# Substitutions in an antibody Fv against an archaeal protein

The target is an archaeal tetrapyrrole biosynthesis glutamyl-tRNA reductase dimerisation domain-containing protein.

Target sequence: MVHNRNKLIDLFIGNISNSIVHKILEKAIDNEEIVSRYEKELLNSWEIAKKYREKINPKTKLPEKDIEYVKDKIIKKVRKELVLRISKGYENIDLNLIEKLVDESLEKMEII

Starting Fv, with heavy (H:) and light (L:) chains each numbered sequentially: VH: EVQLVQSGAEVKKPGSSVKVSCKASGGSFTRSAFSWVRQAPGQGLEWMGGIVVIFGTANYAQKFQGRVTITADESTSTAYMELSSLRSEDTAVYYCARRQPVFISPLAGISSWGQGTLVTVSS VL: NFMLTQPHSVSESPGKTVTISCTRSSGNIGNKFVYWYQQRPGSAPTTVIYRRDERPSGVPDRFSGSIDSSSNSASLTISGLKTEDEADYYCQSSDRSLYAIVFGGGTKLTVL

Backbone model:
């Protein structure tokens, strides 16, 4: 299926955000059976995000305006999902990891 | 079946570096995680570090931090471990090890072991 | 951080049953995966128990793994001992706080 550039960016954002959420969740869990399920989801979402990234030009470092949009949307989406989990009683979720993991992930995806 | 074939034995002088290769066949290299484990003569297994190939992220045991570099080359399906500033205490057999399922981090268990590479450090 | 403690050696006669213990010094072993490796003299290790009690394909059913939460230990049990079982055996778990793999010290099994 062919998507316009803005749709591809939003699909990338959704999948990379899910990957980062699960990375943070696995650090909060003491049960390795549950951790392995989160690692599986993390990897699957990362692979999907990578496939969308490969369809977005330029293939290296995006224009600054797009970087700002992508980073802002990912941070908000990840924070919202993690805050929801905290409100449902999940313990030990470290919200201080969000910006670090977003920056590392965007560097790996050649967004920045 | 997954196979891991390591480079041959090496004899090194103190202060030098060694780089051991581990060629993987079978399975998806990109979805793999690899660990490097060494065994000094008559001693047990000692984890050195590992890498998650698709992320390109390596992590190292504290003992080796600053001396070890673990990398992966997807184009050749080969993982590498480089140990610098060699000492006689680094004389050991060095194993590469592959984690399955591919999805699980290098902290998980090992499903496949390479044949081992003897590195001898002698003055 | 934690240690995994194994007996230094065990011995038993062919046809008999041996159990090798692996005691975790801190944290709940019931929440963790434990792996067992066999290393025959002069050979690379091979995996005989996966994720506490699972046998990889090709491992005889006389090898079994178990967890005892009350003693915070794992056990490898080998029944119907054969001379080919003479090897070093290592347990392994992970230290997520140090992001490291931890091996037990190893147990030499002698089959007399």
């Amino acid at each position: 299926m062919v998507h316009n550039r803005n749709k591809l960016i939003d699909l990338f954002i959704g999948n990379i955000s899910n990957s980062i959420v699960h990375k943070i969740l696995e650090k909060a869990i003491d049960n390795e059976e549950i951790v392995s399920r989160y690692e599986k989801e993390l990897l699957n979402s990362w692979e999907i995000a990578k496939k969308y990234r490969e369809k977005i030009n330029p293939k290296t470092k995006l224009p600054e305006k797009d970087i700002e949009y992508v980073k802002d949307k990912i941070i908000k989406k990840v924070r919202k999902e993690l805050v929801l989990r905290i409100s449902k009683g999940y313990e030990n979720i470290d919200l201080n990891l969000i910006e670090k993991l977003v920056d590392e992930s965007l560097e790996k995806m050649e967004i920045i | 079946e997954v196979q891991l074939v390591q480079s041959g034995a090496e004899v090194k002088k103190p202060g030098s570096s060694v780089k051991v290769s581990c060629k993987a066949s079978g399975g998806s290299f990109t979805r793999s995680a690899f660990s490097w484990v060494r065994q000094a003569p008559g001693q047990g297994l000692e984890w050195m570090g590992g890498i998650v190939v698709i992320f390109g992220t390596a992590n190292y045991a504290q003992k080796f931090q600053g001396r070890v570099t673990i990398t992966a080359d997807e184009s050749t399906s080969t993982a590498y471990m480089e140990l610098s500033s060699l000492r006689s205490e680094d004389t050991a057999v060095y194993y590469c090890a592959r984690r399955q399922p591919v999805f699980i981090s290098p902290l998980a268990g090992i499903s496949s072991w390479g044949q081992g590479t003897l590195v001898t450090v002698s003055s | 951080n934690f240690m995994l403690t194994q007996p230094h050696s065990v011995s038993e006669s062919p046809g008999k049953t041996v159990t090798i213990s692996c005691t975790r010094s801190s944290g709940n072993i019931g929440n963790k995966f434990v792996y067992w490796y066999q290393q025959r003299p002069g050979s690379a290790p091979t995996t005989v128990i996966y994720r506490r009690d699972e046998r990889p394909s090709g491992v005889p059913d006389r090898f079994s793994g178990s967890i005892d939460s009350s003693s915070n230990s794992a056990s490898l049990t080998i029944s119907g001992l054969k001379t080919e079982d003479e090897a070093d055996y290592y347990c392994q778990s992970s230290d997520r706080s140090l992001y490291a793999i931890v091996f037990g010290g190893g147990t030499k099994l002698t089959v007399l």

All structures and binding outcomes here are computed predictions, not measurements.

## Step 1: H:p.Phe103Tyr + H:p.Ile104Thr

Both substitutions add a hydroxyl to CDR-H3, where H:Phe103 rests against target Lys40 and H:Ile104 grazes target Glu39. The predicted effect on binding is about neutral.

H:Tyr103 contacts target Glu39 and Lys40, H:Thr104 makes a backbone hydrogen bond to Glu39, and L:Arg52 gains a salt bridge with target Glu33. The cost of stripping water from polar groups may offset these gains. The starting sequence remains the working design.

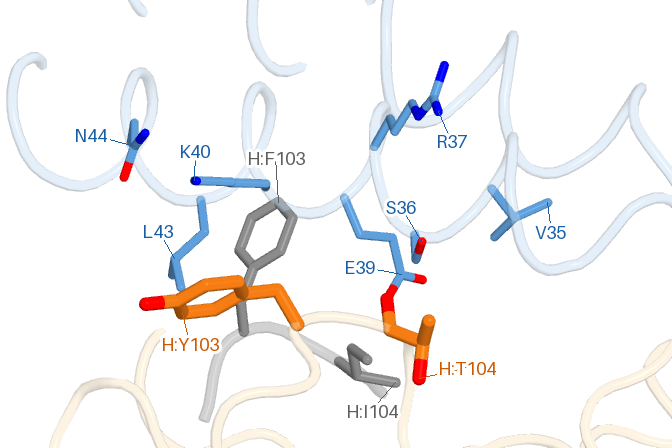
H:p.Phe103Tyr + H:p.Ile104Thr near target Glu39 and Lys40, with old side chains gray, new ones orange and target residues blue. Dashes in these pictures mark polar contacts in a single prediction; the text goes by what most predictions agree on, which may be fewer bonds.

## Step 2: H:p.Val52Asp + H:p.Ala108Met

Neither H:Val52 in CDR-H2 nor H:Ala108 in CDR-H3 touches the target consistently. Binding-wise, the variant is predicted to be improved.

H:Asp52 forms a salt bridge with target Lys23, and the longer H:Met108 reaches hydrophobic target Val35. The pose shifts, bringing H:Phe55 against target Lys23 and Leu101, while H:Phe103 leaves target Lys40. Charge pairing and nonpolar burial could both contribute, so neither substitution gets sole credit. Both enter the working design.

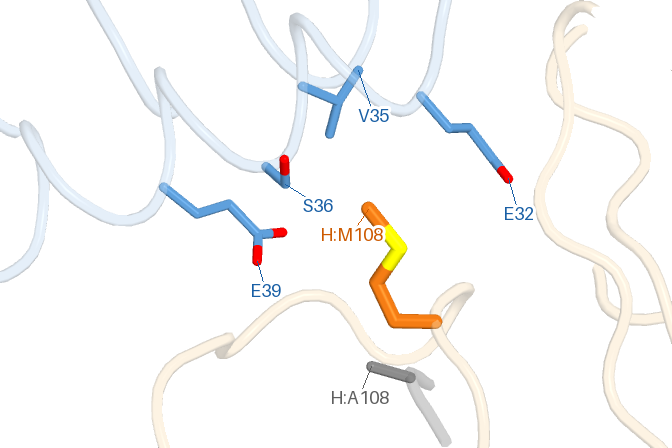
H:p.Ala108Met near target Glu32, Val35, Ser36 and Glu39.

## Step 3: H:p.Arg31Gly + H:p.Asp52Lys

H:Arg31 in CDR-H1 lies against target Leu43 and pairs with target Glu47, while H:Asp52 pairs with target Lys23. The double change hurts predicted binding.

H:Gly31 only brushes Leu43. H:Lys52 finds salt bridges with target Glu26 and Glu39, but puts positive charge near Lys23. That repulsion, the missing arginine side chain, or both may be responsible. Neither substitution is kept.

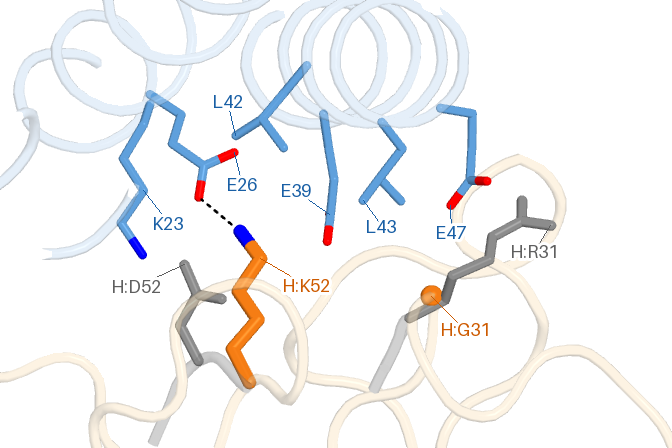
H:p.Arg31Gly + H:p.Asp52Lys with target Lys23, Glu26, Glu39, Leu43 and Glu47.

## Step 4: H:p.Val102Gly

H:Val102 in CDR-H3 makes only glancing contact with target Leu43. The sequence containing glycine here is predicted to bind more tightly.

H:Gly102 merely skims target Glu39 and Leu43, so contacts do not explain the gain. Glycine allows backbone angles that other residues resist, which may help the loop settle. It joins the working design.

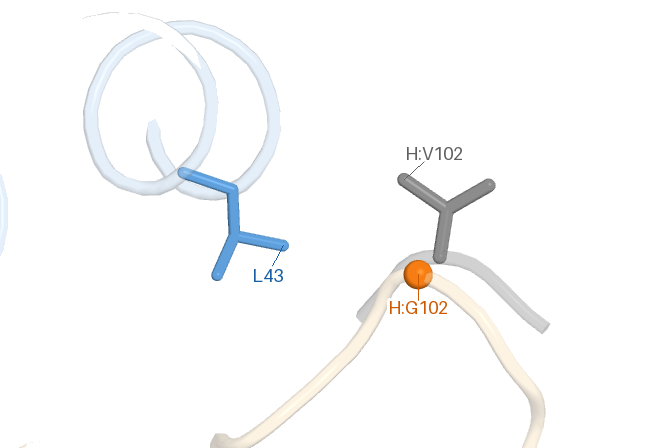
H:p.Val102Gly beside target Leu43.

## Step 5: H:p.Arg31Glu

This substitution reverses the charge of H:Arg31, which currently leans against target Glu47. It makes predicted binding little different.

H:Glu31 sits near the like charge of Glu47, while framework H:Glu74 gains contact with target Lys108. Water may screen the repulsion, or the new contact may compensate. The working design keeps arginine.

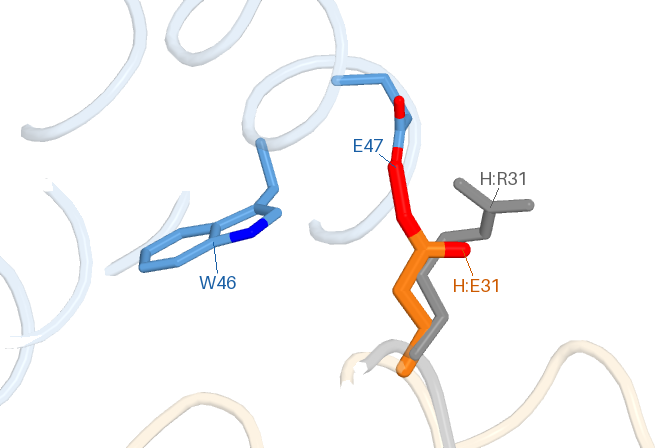
H:p.Arg31Glu beside target Trp46 and Glu47.

## Step 6: H:p.Arg31Asn + L:p.Ser94Lys

H:Arg31 contacts target Glu47, and L:Ser94 in CDR-L3 hydrogen-bonds to target Glu32. Relative to the working design, computed affinity decreases.

H:Asn31 touches target Leu43 and hydrogen-bonds to Glu47. L:Lys94 lies against Glu32 with neither serine's hydrogen bond nor a salt bridge: neighboring opposite charges do not always pair. The lost bond may matter, but the substitutions cannot be judged separately, and both are dropped.

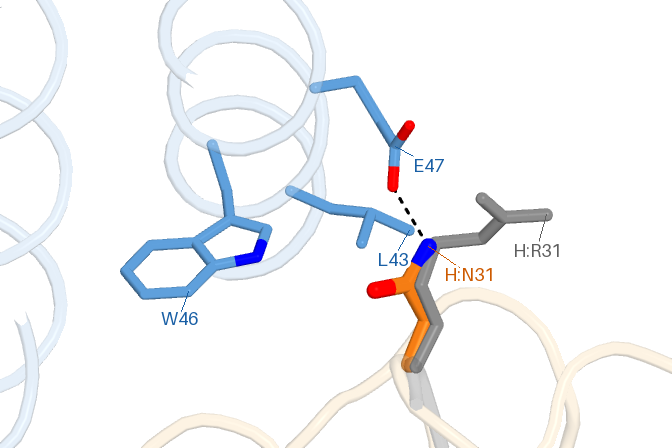
H:p.Arg31Asn with target Leu43, Trp46 and Glu47.

## Step 7: H:p.Val53Leu

H:Val53 in CDR-H2 makes a backbone hydrogen bond to target Lys108. The computed effect of leucine is favorable for binding.

H:Leu53 preserves that bond, and neighboring H:Ile54 gains contact with target Leu43, although H:Asp52 loses its salt bridge with target Lys23. Better hydrophobic seating of the loop plausibly outweighs the lost ion pair. Leucine is carried forward.

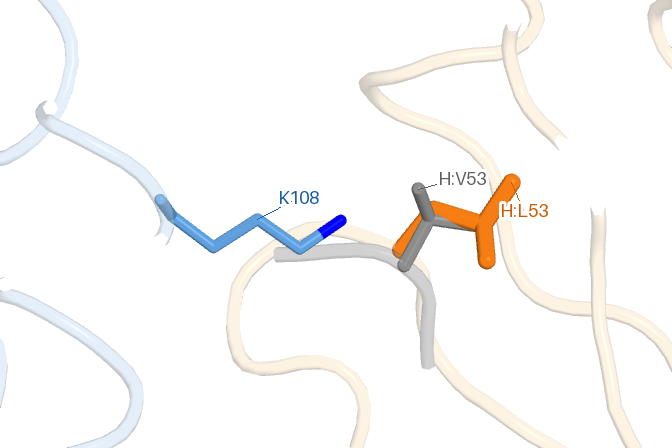
H:p.Val53Leu beside target Lys108.

## Step 8: H:p.Ile104Val

H:Ile104 now makes a backbone hydrogen bond to target Glu39 and nestles against target Leu42. In modelled binding, the valine variant is impaired.

H:Val104 keeps the bond and touches target Glu39, Leu42 and Leu43. In CDR-L1, a hydrogen bond to the backbone of target Asp30 passes from L:Asn31 to L:Lys32. These contacts offer no clear explanation, though the shorter side chain may fill its space less well. Isoleucine stays.

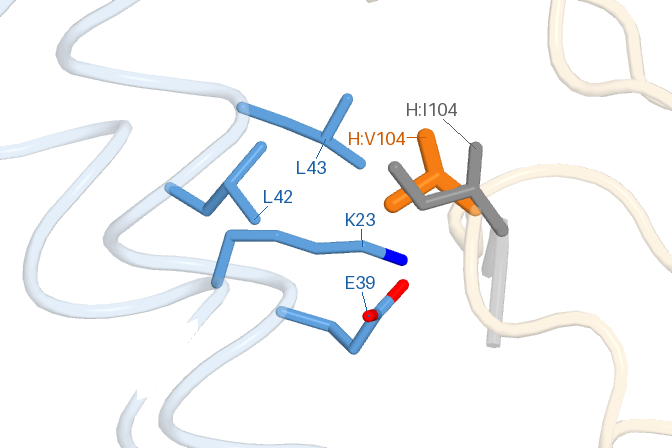
H:p.Ile104Val among target Lys23, Glu39, Leu42 and Leu43.

## Step 9: H:p.Gly56Ser

H:Gly56 in CDR-H2 lies just within reach of target Lys108. The change to serine is predicted to hurt binding.

H:Ser56 hydrogen-bonds to Lys108, while L:Asn31 loses its bond to the backbone of target Asp30. A bond to a flexible lysine may be worth little, and the loop may prefer glycine's geometry. Serine is not adopted.

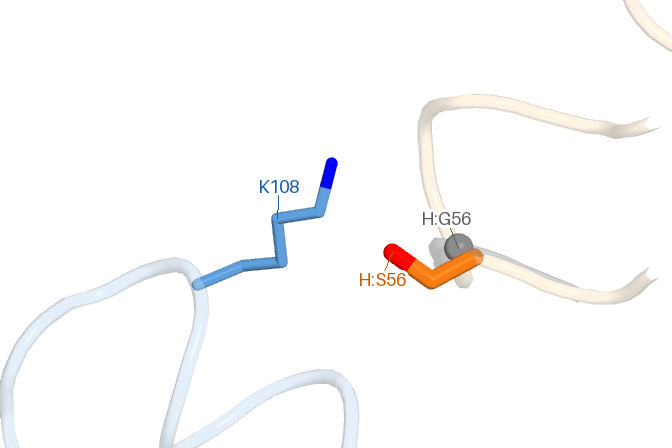
H:p.Gly56Ser beside target Lys108.

## Step 10: H:p.Gly102Val

This substitution restores the starting residue where H:Gly102 skims target Glu39 and Leu43. The resulting sequence is expected to bind more loosely.

H:Val102 has no lasting target contact. Among other shifts, H:Asp52 regains its salt bridge, but H:Phe55 leaves target Leu101 and L:Asn31 loses its bond to target Asp30. As in step 4, an indirect effect through loop shape seems likely. Glycine is retained.

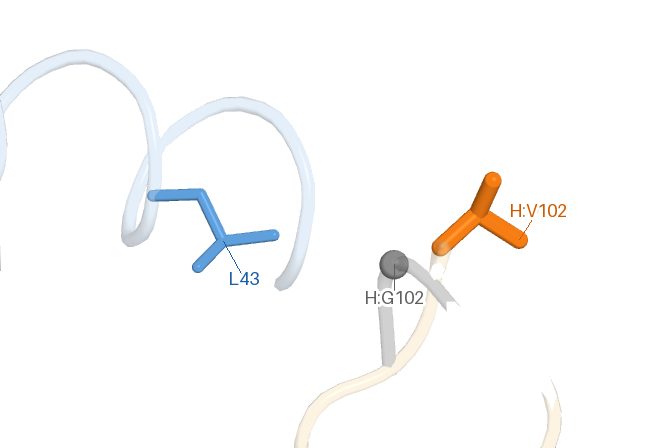
H:p.Gly102Val near target Leu43.

## Step 11: H:p.Arg31Leu

H:Arg31 forms a salt bridge with target Glu47 in the working design. Leucine makes predicted binding weaker.

H:Leu31 trades that bridge for contact with target Leu43. Since glutamate is tolerated in step 5, the position may favor a long, well-hydrated side chain more than positive charge itself. Arginine remains.

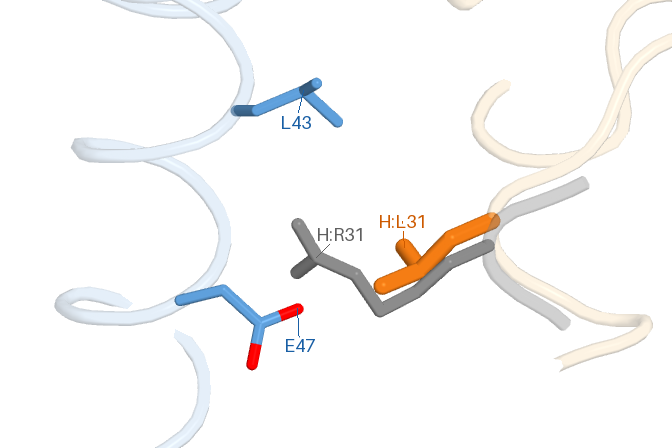
H:p.Arg31Leu with target Leu43 and Glu47.

## Step 12: H:p.Leu53Thr + H:p.Ile104Val

H:Leu53 and H:Ile104 make backbone hydrogen bonds to target Lys108 and Glu39, respectively, and the isoleucine also touches target Leu42. Following both substitutions, predicted affinity falls below that of the working design.

Both bonds survive, H:Val104 contacts target Leu42 and Leu43, and L:Arg96 and L:Tyr99 gain polar links to target Glu26. L:Asn31 again loses its bond to target Asp30. Valine alone is unfavorable in step 8, so threonine's contribution is unknown. The pair is set aside.

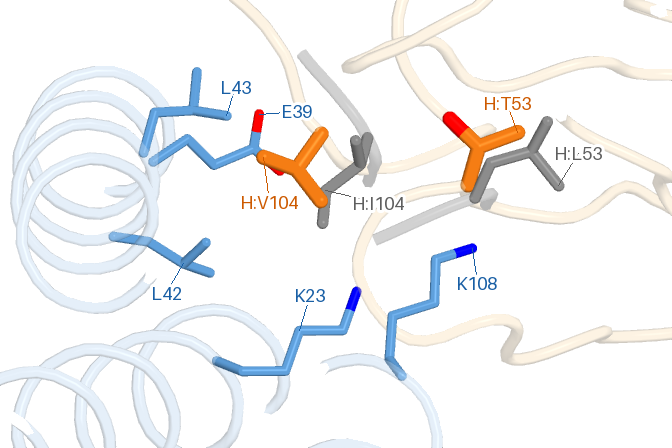
H:p.Leu53Thr + H:p.Ile104Val with target Glu39, Leu42, Leu43 and Lys108.

## Step 13: L:p.Arg51Asn

L:Arg51 in CDR-L2 lightly brushes target Ser36. The modelled effect of asparagine is roughly neutral for binding.

L:Asn51 makes no persistent target contact, suggesting that arginine's slight touch contributes little. The working design is unchanged.

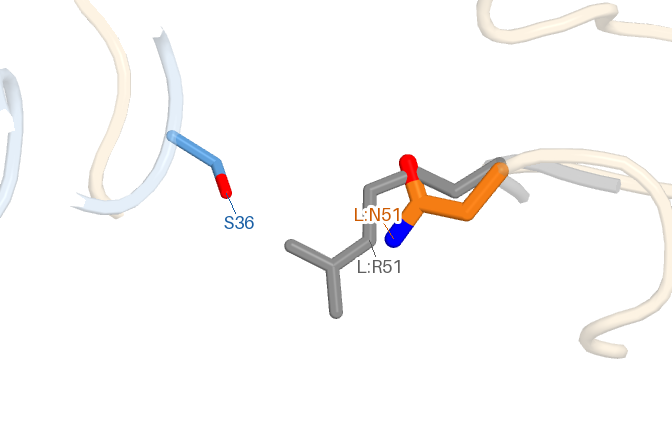
L:p.Arg51Asn near target Ser36.

## Step 14: H:p.Gly102Arg

A long, charged residue replaces H:Gly102, which grazes target Glu39 and Leu43. Binding-wise, this variant is predicted to be impaired.

H:Arg102 scarcely reaches Leu43 and forms no salt bridge with Glu39. With two side chains as different as valine and arginine both trailing glycine, a need for backbone freedom or space is plausible. Glycine stays.

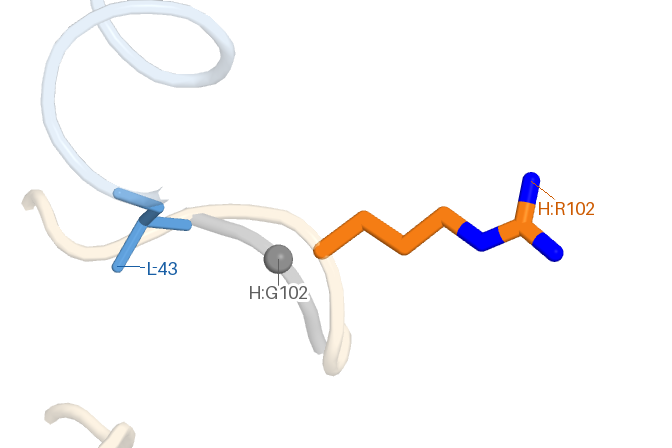
H:p.Gly102Arg near target Leu43.

## Step 15: L:p.Phe33Lys

L:Phe33 in CDR-L1 lies across target Glu32, Glu33 and Ser36, with a backbone hydrogen bond to Glu32. The change severely hurts predicted binding.

L:Lys33 retains only the interactions with Glu32. L:Asn31 loses its hydrogen bonds to target Asp30 and Glu32, and L:Arg52 loses its salt bridge with Glu33. The broad ring probably seats the light chain against the helix in a way lysine cannot, despite the acidic surroundings. Phenylalanine is kept.

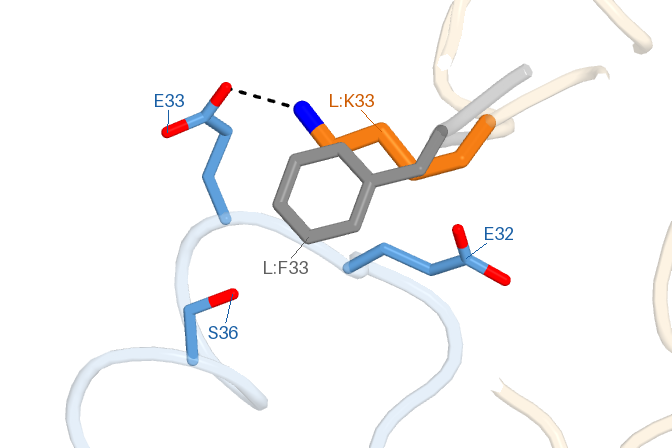
L:p.Phe33Lys with target Glu32, Glu33 and Ser36.

## The design with H:p.Val52Asp + H:p.Val53Leu + H:p.Val102Gly + H:p.Ala108Met

The best design combines steps 2, 4 and 7. It is predicted to bind far better than the start, with a confidently modelled interface.

Final sequence: VH: EVQLVQSGAEVKKPGSSVKVSCKASGGSFTRSAFSWVRQAPGQGLEWMGGIDLIFGTANYAQKFQGRVTITADESTSTAYMELSSLRSEDTAVYYCARRQPGFISPLMGISSWGQGTLVTVSS VL: NFMLTQPHSVSESPGKTVTISCTRSSGNIGNKFVYWYQQRPGSAPTTVIYRRDERPSGVPDRFSGSIDSSSNSASLTISGLKTEDEADYYCQSSDRSLYAIVFGGGTKLTVL

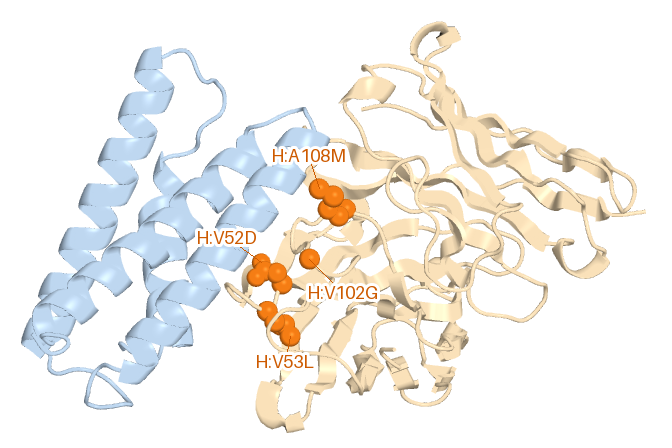
The whole final complex, with the target pale blue, the binder pale orange and side chains that differ from the start as orange spheres.

## What this target wants from a binder

The predictions favor hydrophobic side chains against the target's helices. H:Ile54 and H:Phe55 together cover target Leu42, Leu43, Trp46 and Leu101, while H:Ile104 meets Leu42 and H:Met108 meets target Val35. Leucine is preferred to valine at H:53, and glycine to the alternatives tried at H:56 and H:102. H:Asp52 and H:Met108 are supported only as a pair, and the aspartate's salt bridge is absent from the final model.

On the light chain, the predictions favor aromatic L:Phe33, surrounded by polar links from L:Asn31, L:Lys32, L:Arg52, L:Ser94 and L:Arg96 to the acidic patch of target Asp30, Glu32 and Glu33. Near target Glu47, a long, charged residue suits H:31.

The predictions argue against lysine at L:33, leucine at H:31 and shortening H:Ile104 to valine. They also discourage adding hydrogen bonds or salt bridges at the expense of nonpolar fit or loop freedom.